Biochemist: How does a binder cover exposed valines and a phenylalanine on a target's strands while accommodating the charged glutamates beside them? That is the problem on the glycine cleavage system H protein of Acidobacterium capsulatum.

The target is: MAYPANYRYTREHEWIEIDGKTGTVGITDYAQNSLGDIVFVESPKVGDKIEKGKVFGSVESVKAVSDLYAPVSGTVTAVNEELANAPEKINTDAHTAWIMKIELSDAAEAESLLDATAYEAFVKEETGH

The starting minibinder, 63 residues long, is: SLEEKARLLRKELAENDPRFLRIFDKLMRYFEKNADEVSEEFIDRRISRLERLYEKDKRRRAQ

The two are predicted to dock like this:
Amino acid sequence: MAYPANYRYTREHEWIEIDGKTGTVGITDYAQNSLGDIVFVESPKVGDKIEKGKVFGSVESVKAVSDLYAPVSGTVTAVNEELANAPEKINTDAHTAWIMKIELSDAAEAESLLDATAYEAFVKEETGH
Amino acid sequence: SLEEKARLLRKELAENDPRFLRIFDKLMRYFEKNADEVSEEFIDRRISRLERLYEKDKRRRAQ
């Protein structure tokens, strides 16, 4: 699976695409494959303040529940309403099926995130392949 | 009992929330397909979590 080179990644398997002060956040293809059929996404509300490394929501699949951790701090500016009725879009194309958009409060926080090469290496280490 | 809990939740969802009913039915199909690998504790935890999510969402919408 190719991880978009312009995204940054967490060790908790979230991705963020940063464009200026706007971040778009989702979960990686590795995460959706590990979770299985996704049935529910617990999203934040527009206007919520989120803090890097803190839980901002959750993803529920038929076999597991996973908390979602904020890649950076900011204020939620949009929530993907399509996931309320069609959460399986994450299974179909995780790197397009965004969960939230945020306005970053501290752009420097992104410096500690993994780039695509580092994230791919991390996933290989986790699976032993 | 777990069977009674599941039946009561399904009845509530069938009467009130087709979206959560679909989720419930997907979970039940997963449990049935994987009966050799899932424990009663796992099933109970997943049903209880779904009920909590439904109640939270229902309260949110009533506001």

Structural biologist: The complexes are computer models, so every structure and binding outcome is predicted rather than measured.

Biochemist: The first step swaps two arginines on binder helix 3. Will R46I with R49E let it engage the target more strongly?

Structural biologist: The start has no reliable placement, so their partners are unknown. No, it is predicted to engage less strongly. The variant is also unplaced; losing positive charge may suit this acidic surface poorly. The start remains the running best.

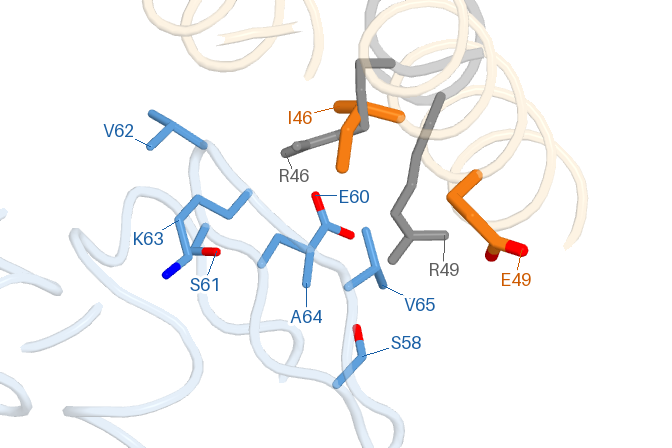
R46I and R49E near target E60, V62 and V65, with old side chains gray, new ones orange and target residues blue. The close-ups each come from a single predicted structure, whose polar contacts are dashed; the text follows the consensus of the predictions, so the two can differ.

Biochemist: What consequence do K56Y and R60D, further along helix 3, have for binding?

Structural biologist: Neither old residue has assignable contacts, and predicted binding is essentially unchanged. No trustworthy pose emerges to explain why, and both swaps are dropped.

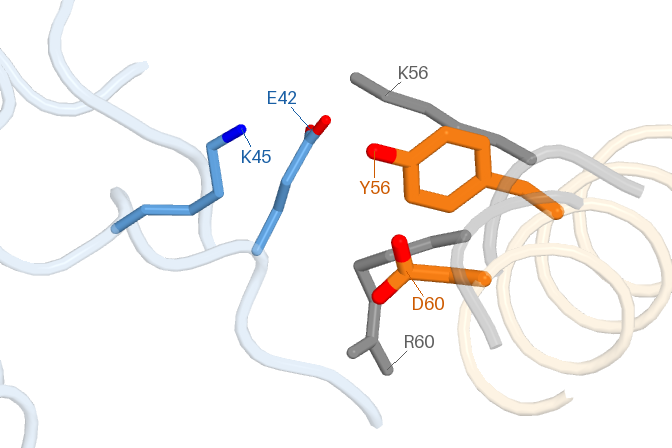
K56Y and R60D near target E42 and K45.

Biochemist: How does R19V with K26I and Y30W, all on helix 2, stack up against the running best?

Structural biologist: Again the old contacts are unknown. The variant is predicted to fall behind, and its placement is too uncertain to suggest a cause. The start stays.

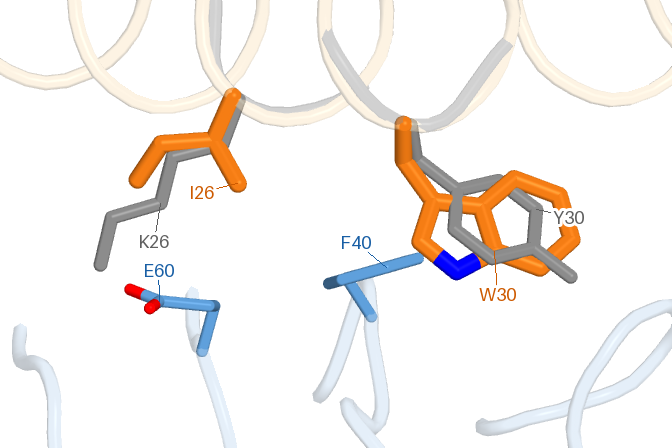
K26I and Y30W near target F40 and E60, with the old binder laid onto the new pose.

Biochemist: Should I23T with K33E, on that same unplaced helix, be considered a gain-of-binding variant?

Structural biologist: Yes, it gains predicted binding and becomes the running best. A definite pose appears, with binder T23 resting against target V39 and hydrogen bonding to its backbone. Threonine offers both a methyl and a hydroxyl, which plausibly suits an exposed strand. Binder E33 has no lasting contact, but the swaps come together, so neither earns sole credit.

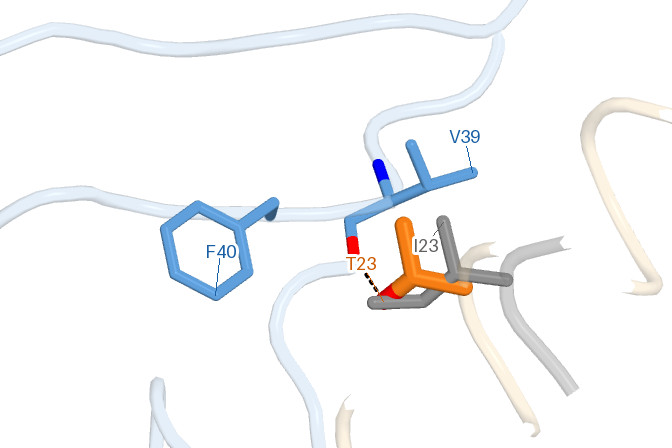
I23T beside target V39 and F40.

Biochemist: On binder helix 2, L27 touches target V62, while Y30 lies against target V62 and K63. Does L27Y with Y30V outperform the running best?

Structural biologist: No, it is predicted to underperform badly and is discarded. The pose becomes uncertain again. Tyrosine may crowd position 27, or valine may be too short to replace the ring at 30.

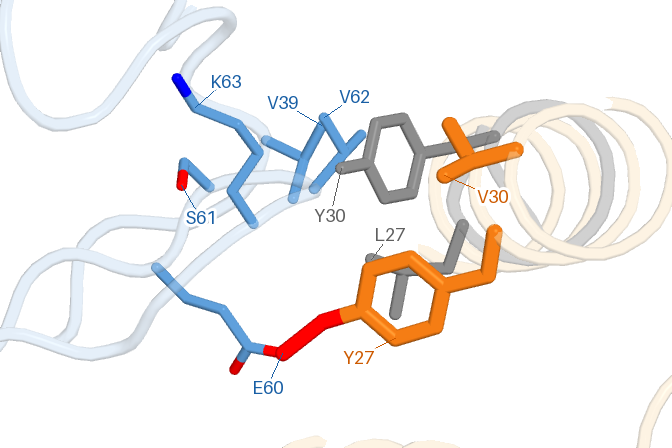
L27Y and Y30V near target V39, V62 and K63.

Biochemist: Binder R29, also on helix 2, has no steady partner on the target. Will R29E make the binder engage more strongly?

Structural biologist: Yes, more strongly in the model, and the swap is kept. The glutamate has no partner either, so contacts don't explain it. It might ease repulsion among the binder's many positive side chains.

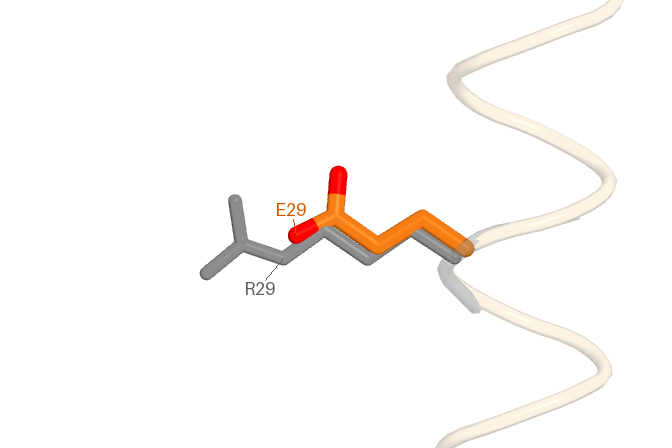
R29E, with no target residue close enough to draw.

Biochemist: Binder E15, on helix 1, makes no lasting contact, while K26 leans on target V39. What do E15D and K26R do to binding?

Structural biologist: Predicted binding stays about the same, so neither is kept. Binder R26 still touches target V39 and adds a salt bridge to target D37, but binder L27 loses its contact with that valine. Gain and loss may cancel.

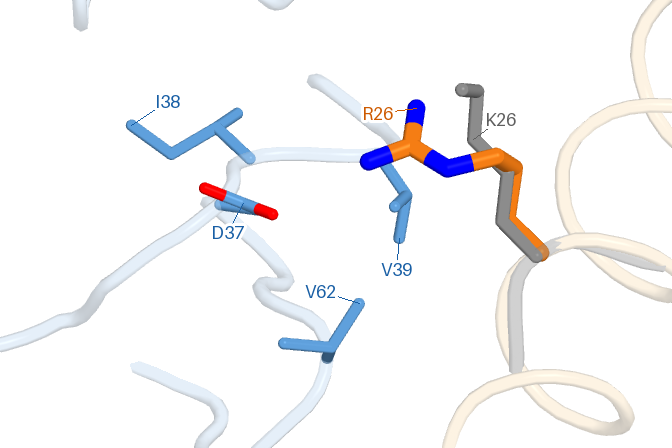
K26R near target D37, V39 and V62.

Biochemist: Binder R19 touches target F40 and A84 and hydrogen bonds to the target's V41 backbone. Binder L27 meets target V39 and V62, and F42, on helix 3, meets target K63. How does R19Y with L27W and F42D compare with the running best?

Structural biologist: Far behind in predicted binding, so it is set aside. No dependable pose remains. Losing arginine's hydrogen bond or forcing in a bulky tryptophan could hurt, but the three swaps can't be separated.

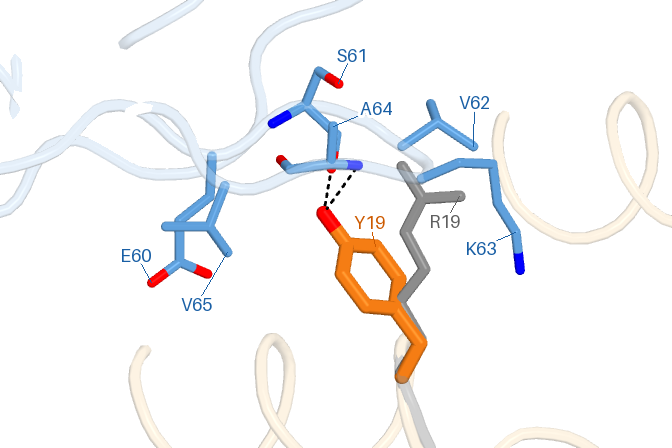
R19Y near target E60, V62 and V65, with the old binder laid onto the new pose.

Biochemist: Binder D17 sits in a loop without steady target contact. Does D17S count as a gain of binding?

Structural biologist: No, it loses predicted binding and is not adopted here. The serine has no partner, but binder R19 trades target F40 and A84 for N85, P87 and the V39 backbone, and binder L27 leaves target V39. The loop may influence how helix 2 sits.

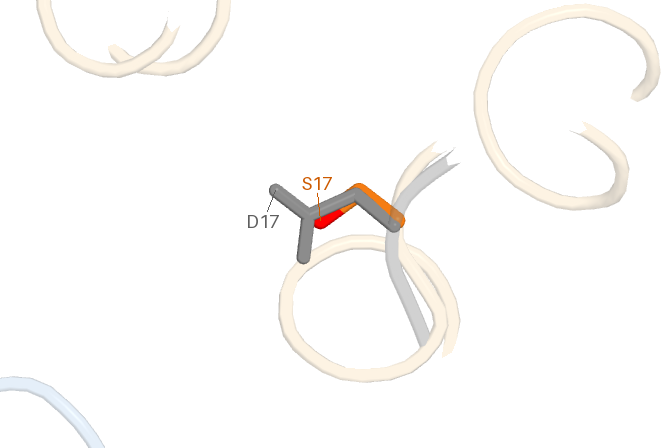
D17S, with the old binder laid onto the new pose and no target residue close enough to draw.

Biochemist: Binder A6, on helix 1, has no target partner, binder R22 hydrogen bonds to target N85 from helix 2, and L53 on helix 3 touches target F40 and E42. Is it fair to say A6M with R22K and L53R outperforms the running best?

Structural biologist: No, computed performance is on par, and none is kept. Binder K22 forms a salt bridge with target E88, and binder R53 with target E60 while retaining F40; the methionine makes no contact. Binder R19 gains target N85 and binder L50 gains target F40. However, R19 leaves target F40 and A84, and binder T23 loses its backbone bond, perhaps offsetting those additions.

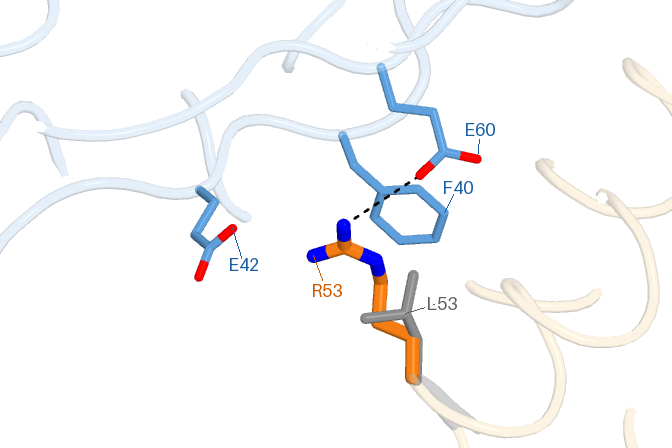
L53R near target F40, E42 and E60, with the old binder laid onto the new pose.

Biochemist: Binder M28, on helix 2, has no lasting target contact, and binder F42 rests on target K63. Will M28A with F42E strengthen engagement?

Structural biologist: Yes, that is the prediction, and both carry forward. Neither new residue holds the target steadily, and binder L27 loses target V62, so the contacts don't account for the gain.

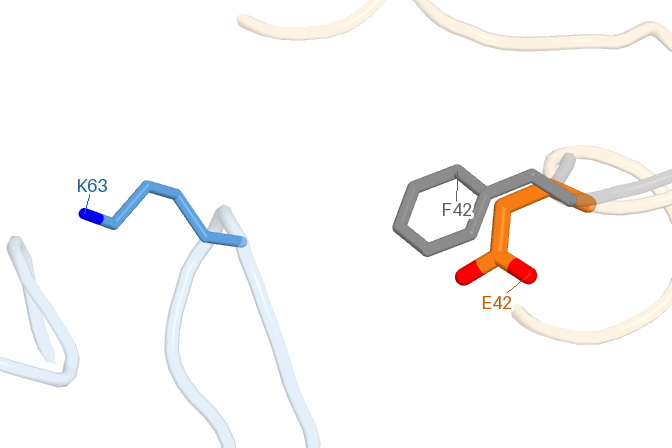
Binder swap F42E near target K63.

Biochemist: Binder E3 on helix 1 and E51 on helix 3 both lack target partners. What follows from E3R with E51Q?

Structural biologist: No real change in modelled binding, so the running best stands. Both positions still lack partners. Binder R22, L27 and R46 pick up target N85, V62 and A64 respectively, while binder R19 loses target F40, apparently to little net effect.

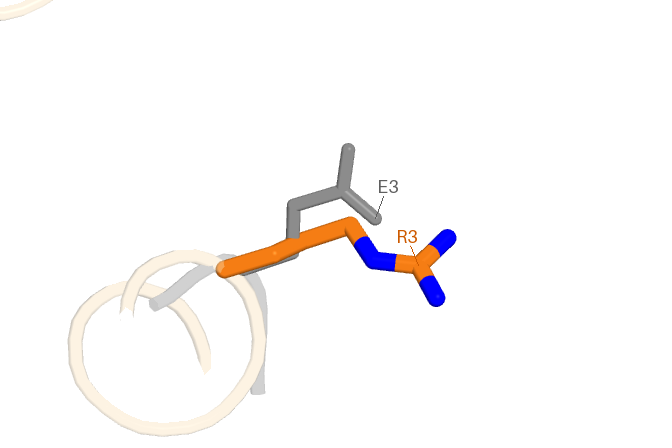
E3R, with no target residue within drawing range.

Biochemist: Binder R49 hydrogen bonds to target S58, forms a salt bridge with target E60 and lies against target V65. Where does R49F stand against the running best?

Structural biologist: Far behind, by prediction, and it is rejected. The ring touches target E60 and V65 but can make neither polar interaction, the likely cost. Binder R46 also stops packing on those two residues, and binder Y30 leaves target K63. New contacts from binder R46 to target A64, and binder R60 to target K45 and D48, don't compensate.

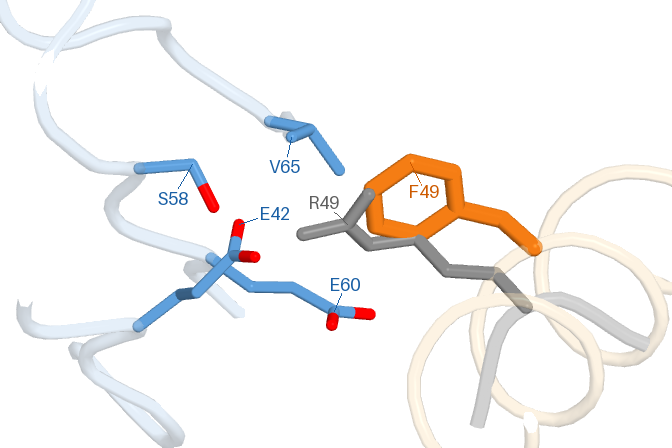
R49F among target S58, E60 and V65.

Biochemist: Starting from that same arginine and its contacts, is R49Y a gain-of-binding variant?

Structural biologist: No, it loses predicted binding, though less severely, and arginine stays. Tyrosine packs like phenylalanine, with the same losses at binder Y30 and R46, but preserves the hydrogen bond to target S58. That may soften the penalty, while the salt bridge is still missing.

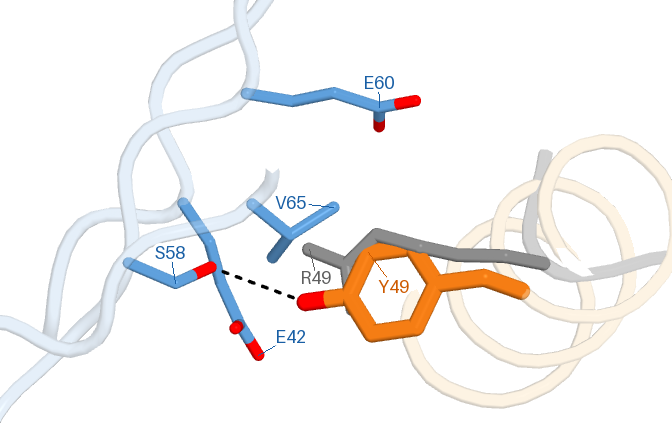
R49Y among target S58, E60 and V65.

Biochemist: Binder L27 now touches target V39, and binder R49 still holds target S58, E60 and V65. Does L27Y with R49Q outperform the running best?

Structural biologist: No, it is expected to underperform by a wide margin and is dropped. The binder can't be placed reliably. Glutamine lacks arginine's charge and reach, and every variant with a ring at 27 fares badly, although that change is never isolated.

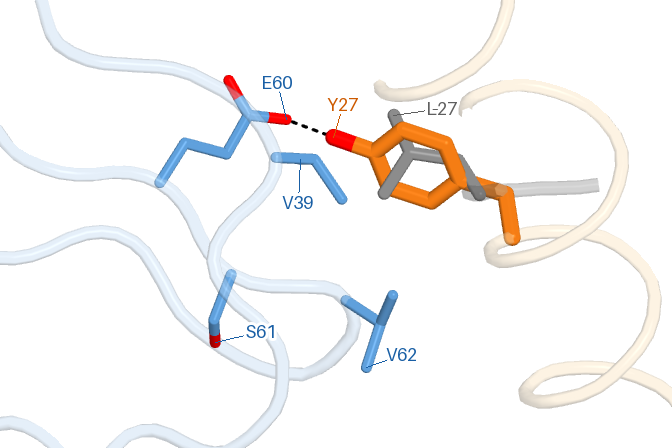
L27Y near target V39, E60 and V62.

Biochemist: Binder E3, D17 and E51 have no steady target contacts. Will combining E3R, D17S and E51Q let the binder engage more strongly?

Structural biologist: Yes, more strongly in the prediction, and all are kept. None gains a partner, but binder R19 picks up a hydrogen bond to the target's V41 backbone, perhaps through a loop adjustment. D17S alone hurts an earlier design and the other pair is neutral, so their effects seem to depend on context.

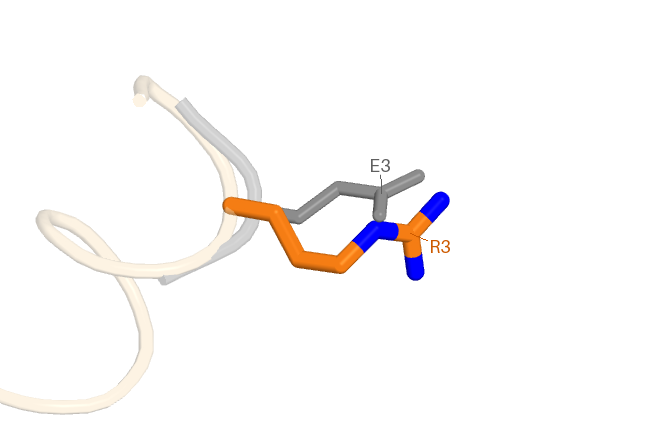
E3R, with no target residue near enough to show.

Biochemist: Which design is best overall?

Structural biologist: That one, carrying E3R, D17S, I23T, M28A, R29E, K33E, F42E and E51Q. Its predicted binding is far better than the start's, with a confidently modelled interface.

Its sequence is: SLREKARLLRKELAENSPRFLRTFDKLAEYFEENADEVSEEEIDRRISRLQRLYEKDKRRRAQ

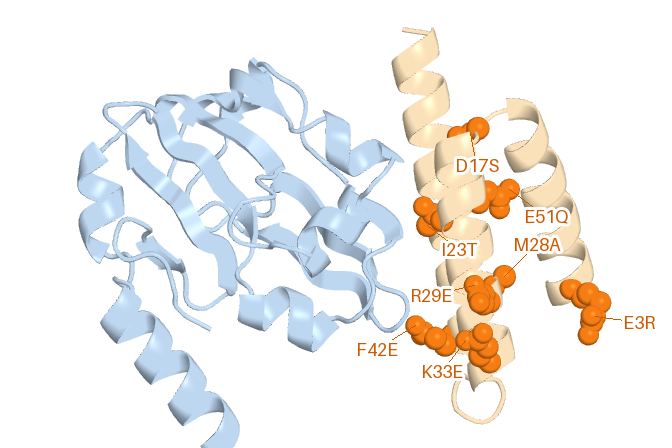
The final complex, with the target pale blue, the binder pale orange and side chains that differ from the start as orange spheres.

Biochemist: So what does this target want from a binder?

Structural biologist: The predictions favor two helices that mix packing with polar bonds. On helix 2, they favor a small hydroxyl-bearing residue, T23, and long donors, R19 and R22, bonding to target backbone at V39, V41, A84 and N85. Binder F20, L27 and Y30 supply nonpolar surface against target F40, V39 and V62, and binder K26 pairs with target E88.

On helix 3, they favor long positive side chains: binder R46 and R49 at target E60, and binder K56 at target E42. Binder L53 covers target F40, and binder R60 rests on target K45. Arginine at 49 has the clearest support.

They argue against aromatic replacements there and, less certainly, against bulky rings at 27 or replacing binder R19 and Y30. Extra salt bridges bring no predicted gain where existing contacts are lost, while swaps outside the interface can help and are best judged in combination.